The target was a DUF4176 domain-containing protein from Bacillaceae.

Target sequence: MLPIGSIVLLHDGEQKLMITGRKPIVENIRKEEVYMDYIACTYPSGVLDEDVYFFNQEDIAEVVFTGYAAEEEAEIARFIKDWEELTPLKKGRINDELLVE

Starting nanobody (VHH), numbered sequentially along the chain: QLQLVESGGGLVQAGGSLRLSCTASGRTGAMGWFRQGPGKEREFVASISRSGRSTYYADSVKGRFTISRDNAKNTLYLQMNSLKSEDTAVYYCAKRVVRRTEDPVPPWVAFWVWGKGTRVTVSS

Here is the predicted structure of the unmutated complex.
Amino acid sequence: MLPIGSIVLLHDGEQKLMITGRKPIVENIRKEEVYMDYIACTYPSGVLDEDVYFFNQEDIAEVVFTGYAAEEEAEIARFIKDWEELTPLKKGRINDELLVE
Amino acid sequence: QLQLVESGGGLVQAGGSLRLSCTASGRTGAMGWFRQGPGKEREFVASISRSGRSTYYADSVKGRFTISRDNAKNTLYLQMNSLKSEDTAVYYCAKRVVRRTEDPVPPWVAFWVWGKGTRVTVSS
Repeated sequence: MLPIGSIVLLHDGEQKLMITGRKPIVENIRKEEVYMDYIACTYPSGVLDEDVYFFNQEDIAEVVFTGYAAEEEAEIARFIKDWEELTPLKKGRINDELLVE
Repeated sequence: QLQLVESGGGLVQAGGSLRLSCTASGRTGAMGWFRQGPGKEREFVASISRSGRSTYYADSVKGRFTISRDNAKNTLYLQMNSLKSEDTAVYYCAKRVVRRTEDPVPPWVAFWVWGKGTRVTVSS
């Protein structure tokens, strides 16, 4: 899993995205809660209100830049792994019932 | 902050057409339409991605309804053709809202919010 601050391109995407969080919960169009691997903003514009992207590791075509990862990243990575193993939520997909670009 | 303002509802005969509009008060991500018929729970109708390139429709409206958006005007549309009495409902414009949580995981929650709605009545 990529650290926050990583910059990626999605398959067939030309817009660089900067990862701002991991494992967001998203309500799909059926009003069901699912989780995704990443939430991101556009690079270099940054965070703009609701102008966000949700996607999974498999949707990444290229990692342009890997974010800063020190001891704190190792701690949060263990927490994320434990959370994912215990969560009752289903994992969403980029183009399933979720509208992401 | 102005939220979502729906318009274009009204009384129409079966087989007829209506176009609903919704104006949002700023940049929005994914948008959609939900509806609530008499004595029914609110149900999904259609949704559209921020760019407008991805759309989804409930099976009950596929081929009859078309969702579109004009991002320059911050406006969402629903073109409803071949209307049936089953389409009688209050139609709600909806947008996806993203909130930061208090927790490191999940750090964000995204959910749908909607406006006051516009009433569509389809008569026989």

All structures and outcomes here came from computational prediction, and none was measured in an experiment.

The binder mutation V97N was predicted to impair binding severely. V97 had made no consistent contact with the target, and the variant could not be placed reliably, so the contacts did not explain the loss. The β-branched valine may have helped shape the start of the binder's long CDR3 loop.

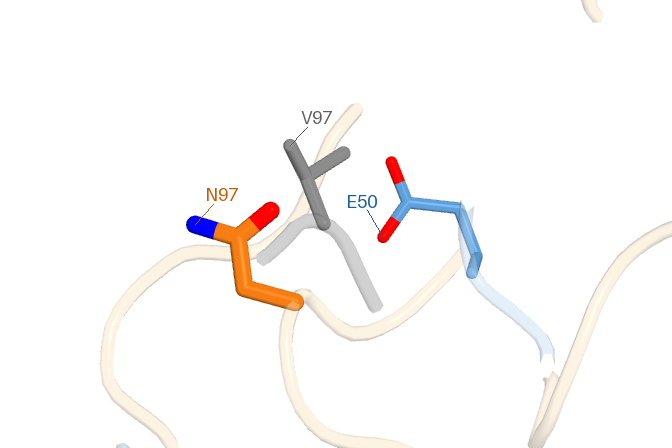
V97N overlaid on the earlier design's pose near target E50, with the old side chain in gray, the new one in orange and target residues in blue. Throughout, dashed lines are the polar contacts of just the one model drawn; the text follows the consensus of the predictions, so the two can differ.

P106V improved predicted binding and became the running best. Proline had rested against target K23, I25 and W83, whereas valine kept only W83, and binder W114 gained a contact with target K31. Since position 106 itself touched less of the target, the benefit may have come from releasing proline's constraint on the loop backbone.

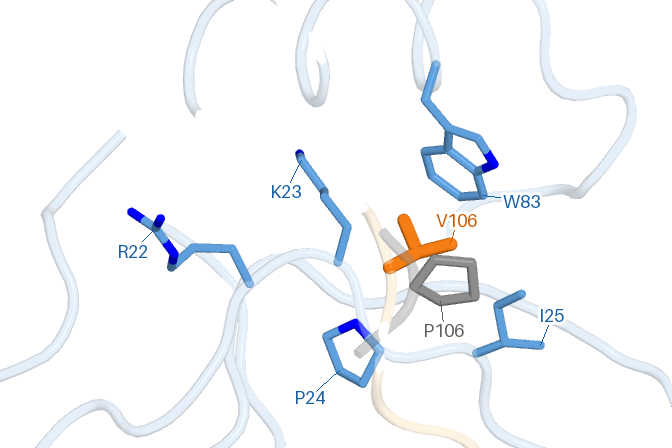
P106V with target R22, K23, P24, I25 and W83.

Adding T28P gave a much poorer predicted binder. Neither residue contacted the target consistently, but the pose shifted. Binder A30 reached target E101 and binder F44 met target L98, while binder R50 left target D51 and the backbone of binder V98 lost its hydrogen bond to target E50. Proline probably acted indirectly, through the conformation of CDR1.

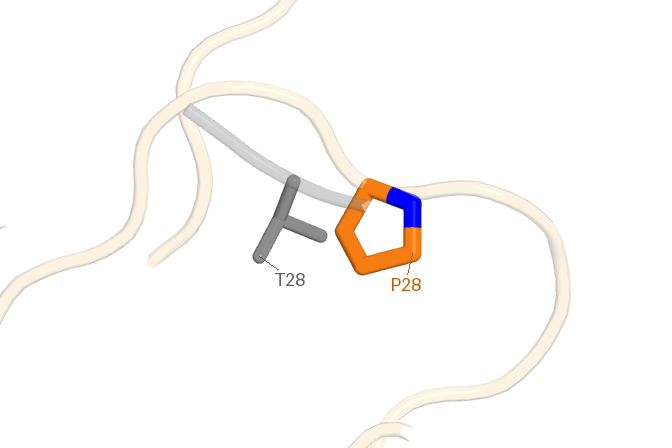
T28P, with no target residue near enough to be drawn.

With R27N/R96F/W112K, predicted binding was sharply reduced, and no reliable pose emerged. Both arginines had only grazed the target. Binder W112, however, had lain against target E27, hydrogen-bonded to it through its own backbone, and bonded to the backbone of target N28. Loss of the indole was a plausible cause, although the three mutations were not separated.

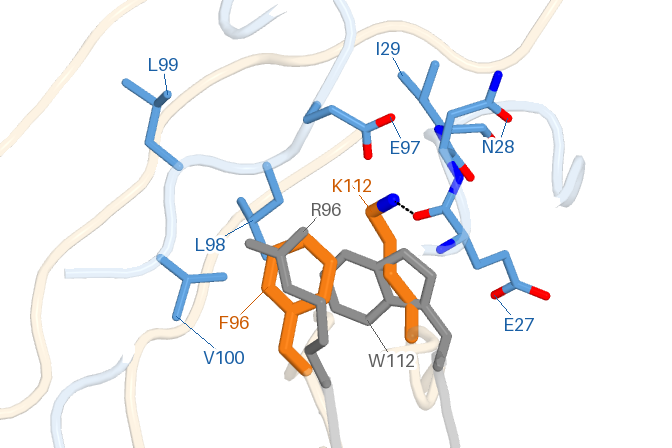
W112K and R96F with target E27 to I29 and E97 to V100.

V98M was also predicted to impair binding greatly. In the running best, the backbone of binder V98 hydrogen-bonded to target E50, whereas the variant had no well-defined binding mode. Methionine offers the same backbone groups, which suggested that its longer, more flexible side chain fitted the site poorly or supported the loop less well.

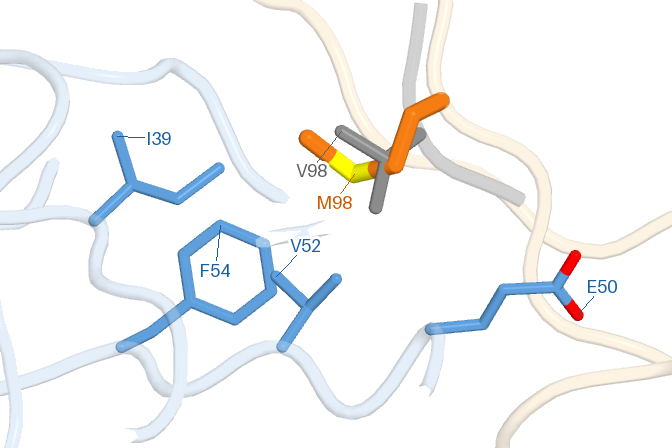
V98M with target I39, E50, V52 and F54.

The R96E variant was a far poorer predicted binder. Binder R96 had lightly touched target V26, E50, F54 and L98 to V100, and with glutamate the complex could not be modelled with confidence. A carboxylate may have been unfavorable among these mostly hydrophobic residues, particularly with the acidic E50 nearby.

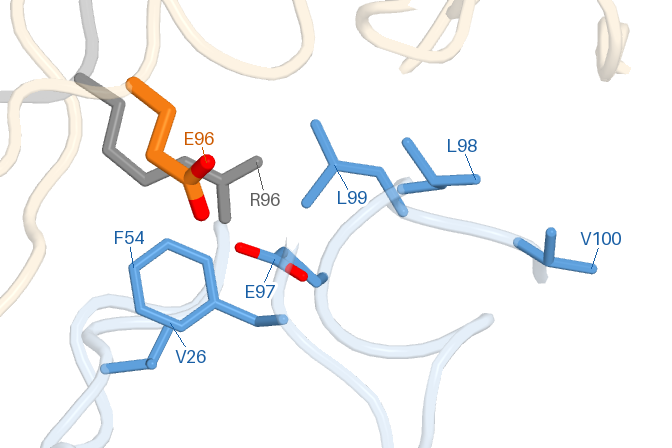
R96E with target V26, F54 and E97 to V100.

T28P/S54R/R96H was predicted to improve binding, and all three mutations joined P106V in the running best. Binder H96 replaced arginine's glancing contacts with a hydrogen bond to the backbone of target E27, a role suited to a compact polar ring. Binder R54 lay against target D96 and binder P28 brushed target E50, where neither original residue had made a steady contact. No single mutation could be credited, but the penalty seen with T28P alone evidently depended on context or was outweighed.

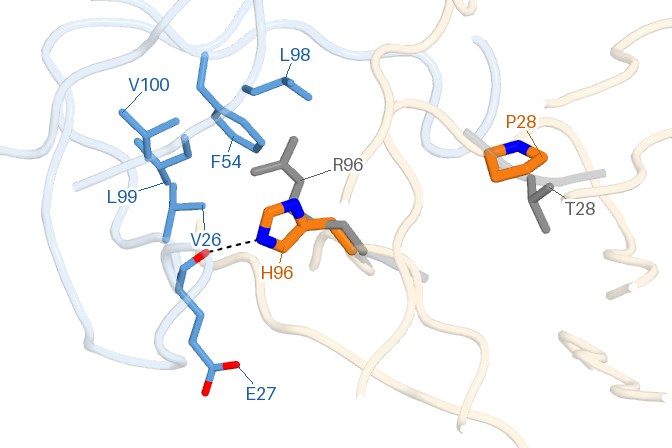
R96H and T28P with target V26, E27, F54 and L98 to V100.

On this background, S47T/W108K/V109A greatly reduced predicted binding and left the pose unresolved. Binder W108 had packed against target P24 and I39 while pairing its backbone with that of target I25. Binder V109 had only skimmed I25, and binder S47 had no regular partner. Exchanging a broad aromatic surface for a charged chain was the likeliest cause, though it was not tested alone.

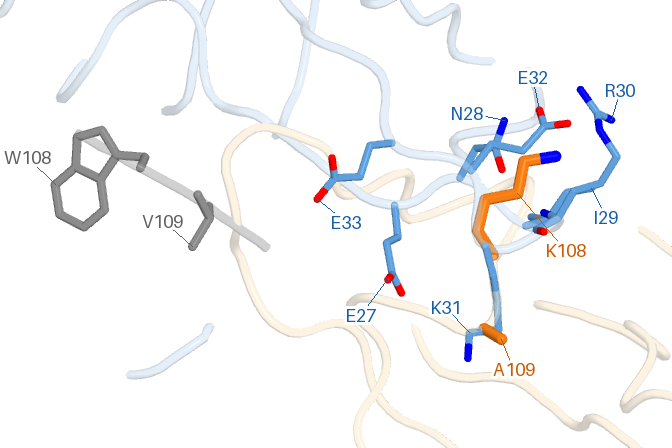
W108K and V109A overlaid on the earlier design's pose, with target E27 to E33.

V105I/V106N/F111R left predicted binding essentially unchanged and was not carried forward. Binder I105 kept valine's contacts with target F79 and I80 and added W83. Binder N106 touched target I25 and W83 and hydrogen-bonded to W83 and the K23 backbone. Binder R111 traded phenylalanine's packing against target E27 for a salt bridge with target E33. Elsewhere, binder S49, R50 and S51 bonded to target E101, while binder Y56 left target I29. The added polar contacts brought no net gain, perhaps because they only repaid the cost of displacing water.

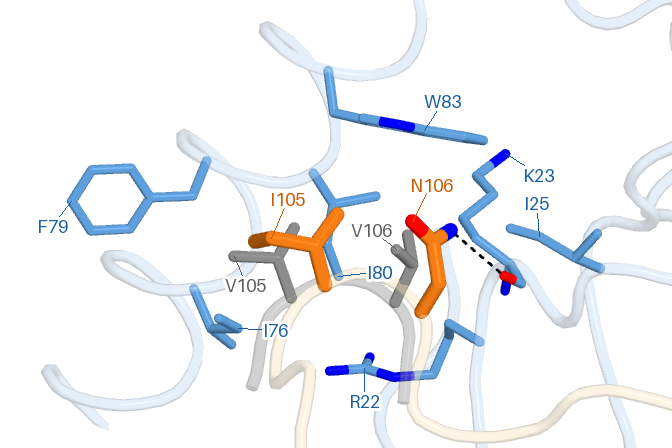
V105I and V106N with target K23, I25, I76, F79, I80 and W83.

Y56F made a poorer predicted binder. Tyrosine had leaned on target I29, whereas phenylalanine lay against target L99. The hydroxyl may have helped orient the ring, although no hydrogen bond to the target was seen. Loss of the I29 contact was an incomplete explanation, since the preceding variant had lost it without a net penalty.

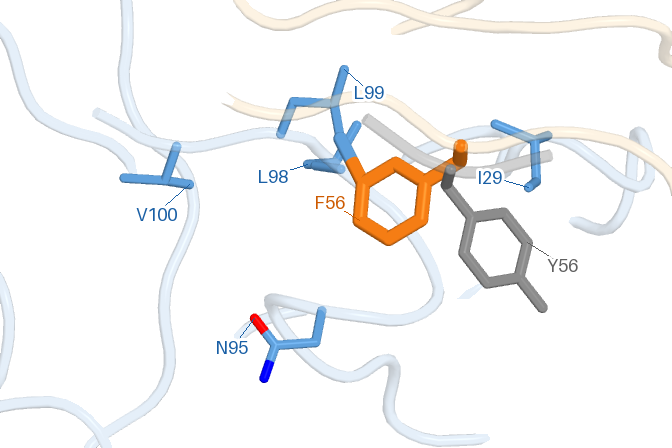
Y56F with target I29, N95, L98, L99 and V100.

V106N alone had no appreciable effect on predicted binding, and valine was retained. Where valine had touched only target W83, asparagine again added packing against target I25 and hydrogen bonds to W83 and the K23 backbone. Binder V105 also reached W83, and binder S51 bonded to target E101. Position 106 thus appeared to accept either a small hydrophobic residue or an amide with polar partners.

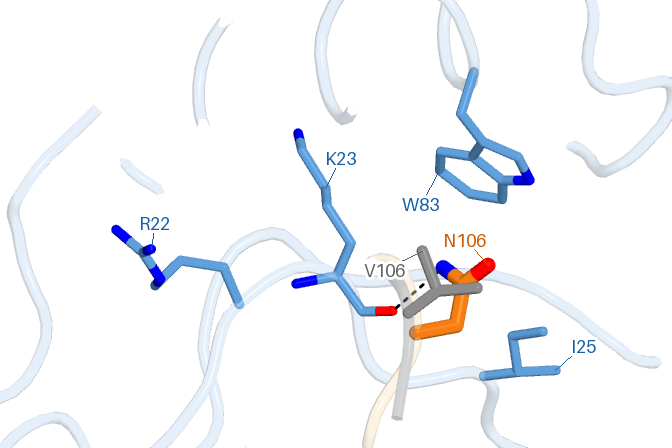
V106N with target R22, K23, I25 and W83.

Predicted binding was likewise about the same with A110I, which was not kept. Both residues formed main-chain hydrogen bonds with target I25 and E27 and packed against target V26 and F54. Binder R27 and G29 gained backbone pairing with target D51 and E50, respectively, to no evident advantage. Position 110 seemed to act mainly through strand-like pairing, which alanine already supplied.

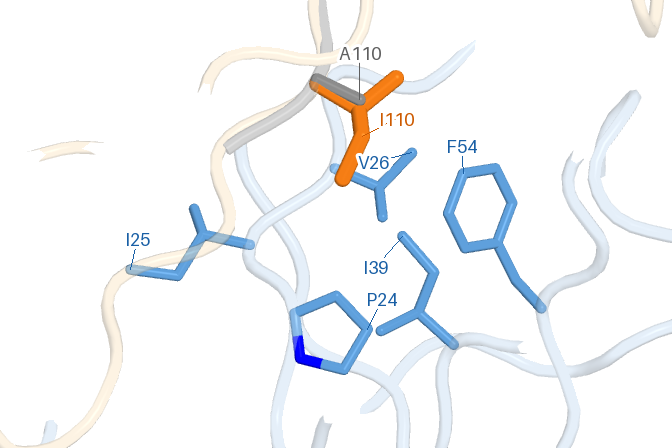
A110I with target P24, I25, V26, I39 and F54.

A30F/S49Y/S51Y was predicted to impair binding. Binder F30 pressed against target L98, which alanine had only grazed, while position 49 moved from L98 to target Y53. Binder Y51 made a marginal contact with target D51 that serine had lacked. The pose shifted, and binder F34 met target I29. Together, the added rings may have been too bulky for the previous orientation.

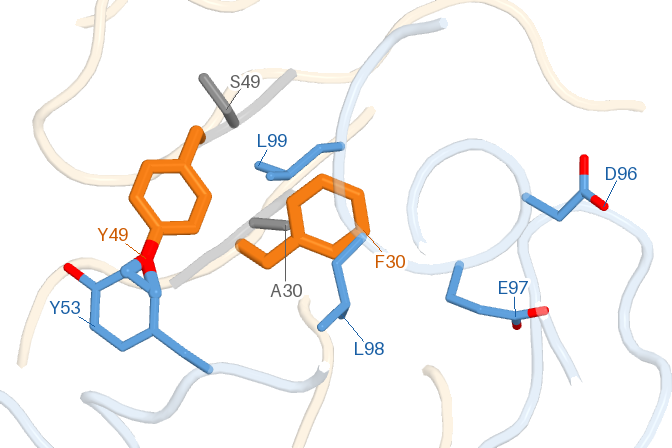
S49Y and A30F with target Y53 and D96 to L99.

Predicted binding fell steeply with W112N. Tryptophan had provided packing against target E27 and hydrogen bonds with E27 and N28, and the asparagine variant found no dependable pose. This single mutation showed the importance of W112, consistent with the earlier variant containing W112K. The large ring probably both covered the target strand and held the binder backbone in register.

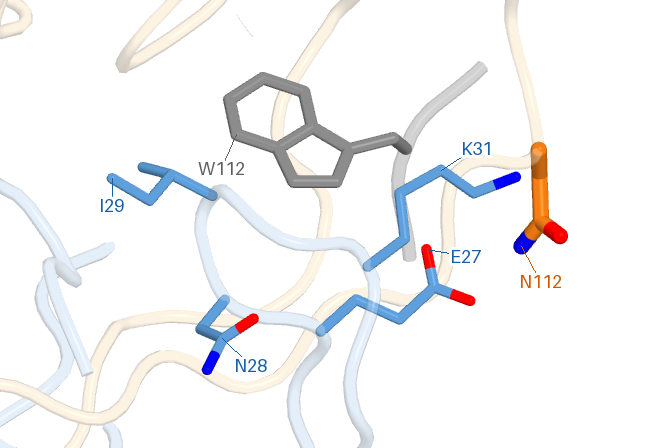
W112N overlaid on the earlier design's pose, with target E27, N28, I29 and K31.

H96Y/P104G/V106P yielded a much poorer predicted binder whose placement was uncertain. It removed the histidine that had bonded to the backbone of target E27, a proline that had lightly touched target I76, and the valine against target W83. Proline had already ranked below valine at 106, but tyrosine's bulk and glycine's flexibility could also have contributed.

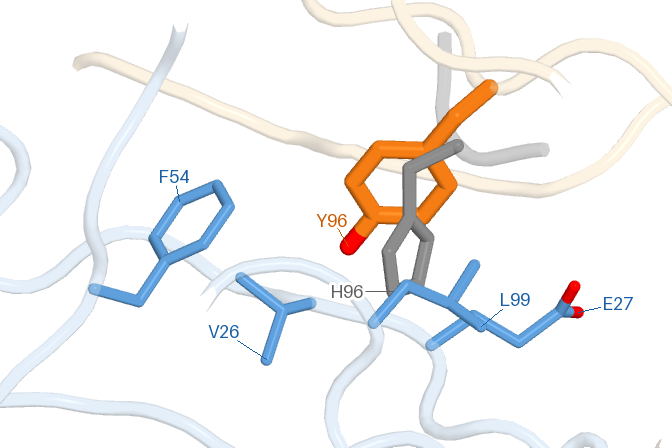
H96Y with target V26, E27, F54 and L99.

A30L was a better predicted binder and became the running best. Alanine had scarcely reached target L98, whereas leucine settled against target L99. In addition, the backbone of binder R42 hydrogen-bonded to target K31, and binder V97 met target E50. A medium-sized aliphatic side chain plausibly suited the leucines of the target's C-terminal tail.

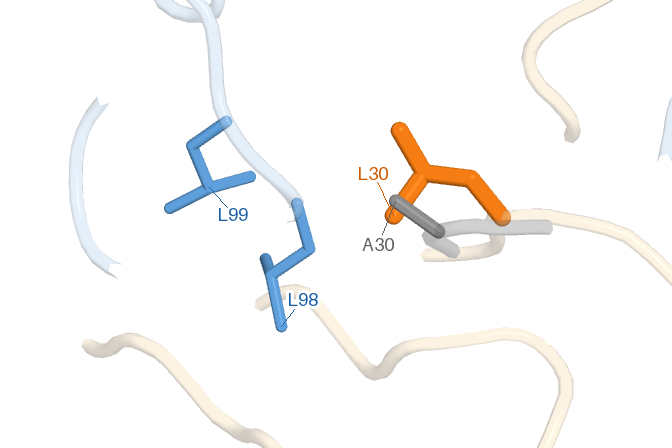
A30L with target L98 and L99.

R50F/R54K/Y56W reduced predicted binding. Binder R50 had packed against target D51 and formed a salt bridge with it, and phenylalanine found no replacement partner. Neither residue at 54 made a steady contact in this background. Binder W56 lay on target E97 and L99 instead of I29, and binder R42 lost its hydrogen bond to target K31, with the two positive charges close together. The lost salt bridge and the relocated ring, reminiscent of Y56F, were both possible causes.

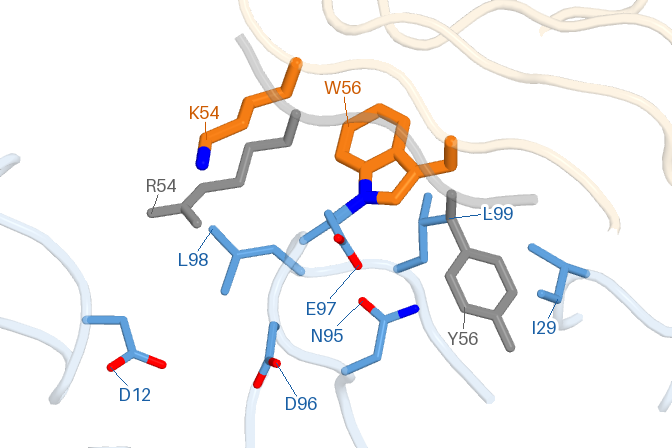
Y56W and R54K with target D12, I29 and N95 to L99.

The best design overall carried T28P/A30L/S54R/R96H/P106V. It was a far better predicted binder than the starting nanobody, and its interface was modelled with confidence.

Final sequence: QLQLVESGGGLVQAGGSLRLSCTASGRPGLMGWFRQGPGKEREFVASISRSGRRTYYADSVKGRFTISRDNAKNTLYLQMNSLKSEDTAVYYCAKHVVRRTEDPVVPWVAFWVWGKGTRVTVSS

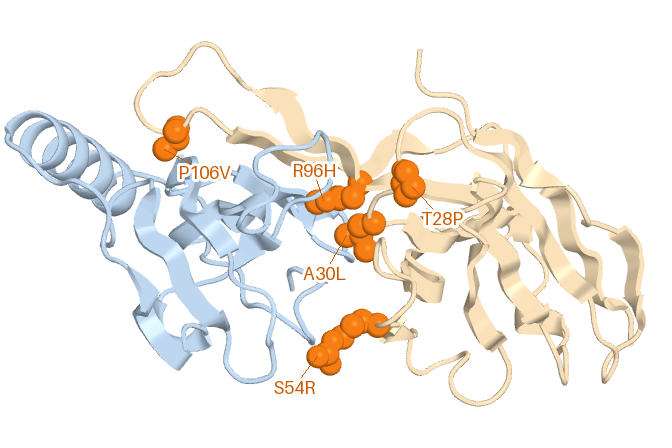
The whole final complex, with the target in pale blue, the binder in pale orange and side chains that differ from the start as orange spheres.

Taken together, the predictions favored a binder whose CDR3 paired with the target strand from I25 to N28 through positions 108, 110 and 112. Tryptophan suited both ends of this segment, with the evidence direct at 112 and drawn from a combined variant at 108, while 110 accepted alanine or isoleucine against target V26 and F54. The target helix bearing F79, I80 and W83 was met by an aliphatic residue at binder 105 and by valine or asparagine, in preference to proline, at 106. At the base of the loop, the favored design had histidine at 96, bonded to the target backbone, and valines at 97 and 98.

Around this core, the predictions favored leucine at binder 30 against target L99 and tyrosine at 56 against target I29. In the best design, binder R27, R99 and R50 also formed salt bridges with the target's acidic loop at D49, E50 and D51, respectively, although none was tested alone. The predictions disfavored replacing W108 or W112 with polar or charged residues, placing an acid at 96, putting asparagine at 97 or methionine at 98, and crowding positions 30, 49 and 51 with aromatic rings. Extra hydrogen bonds at the margins did not by themselves signal better predicted binding.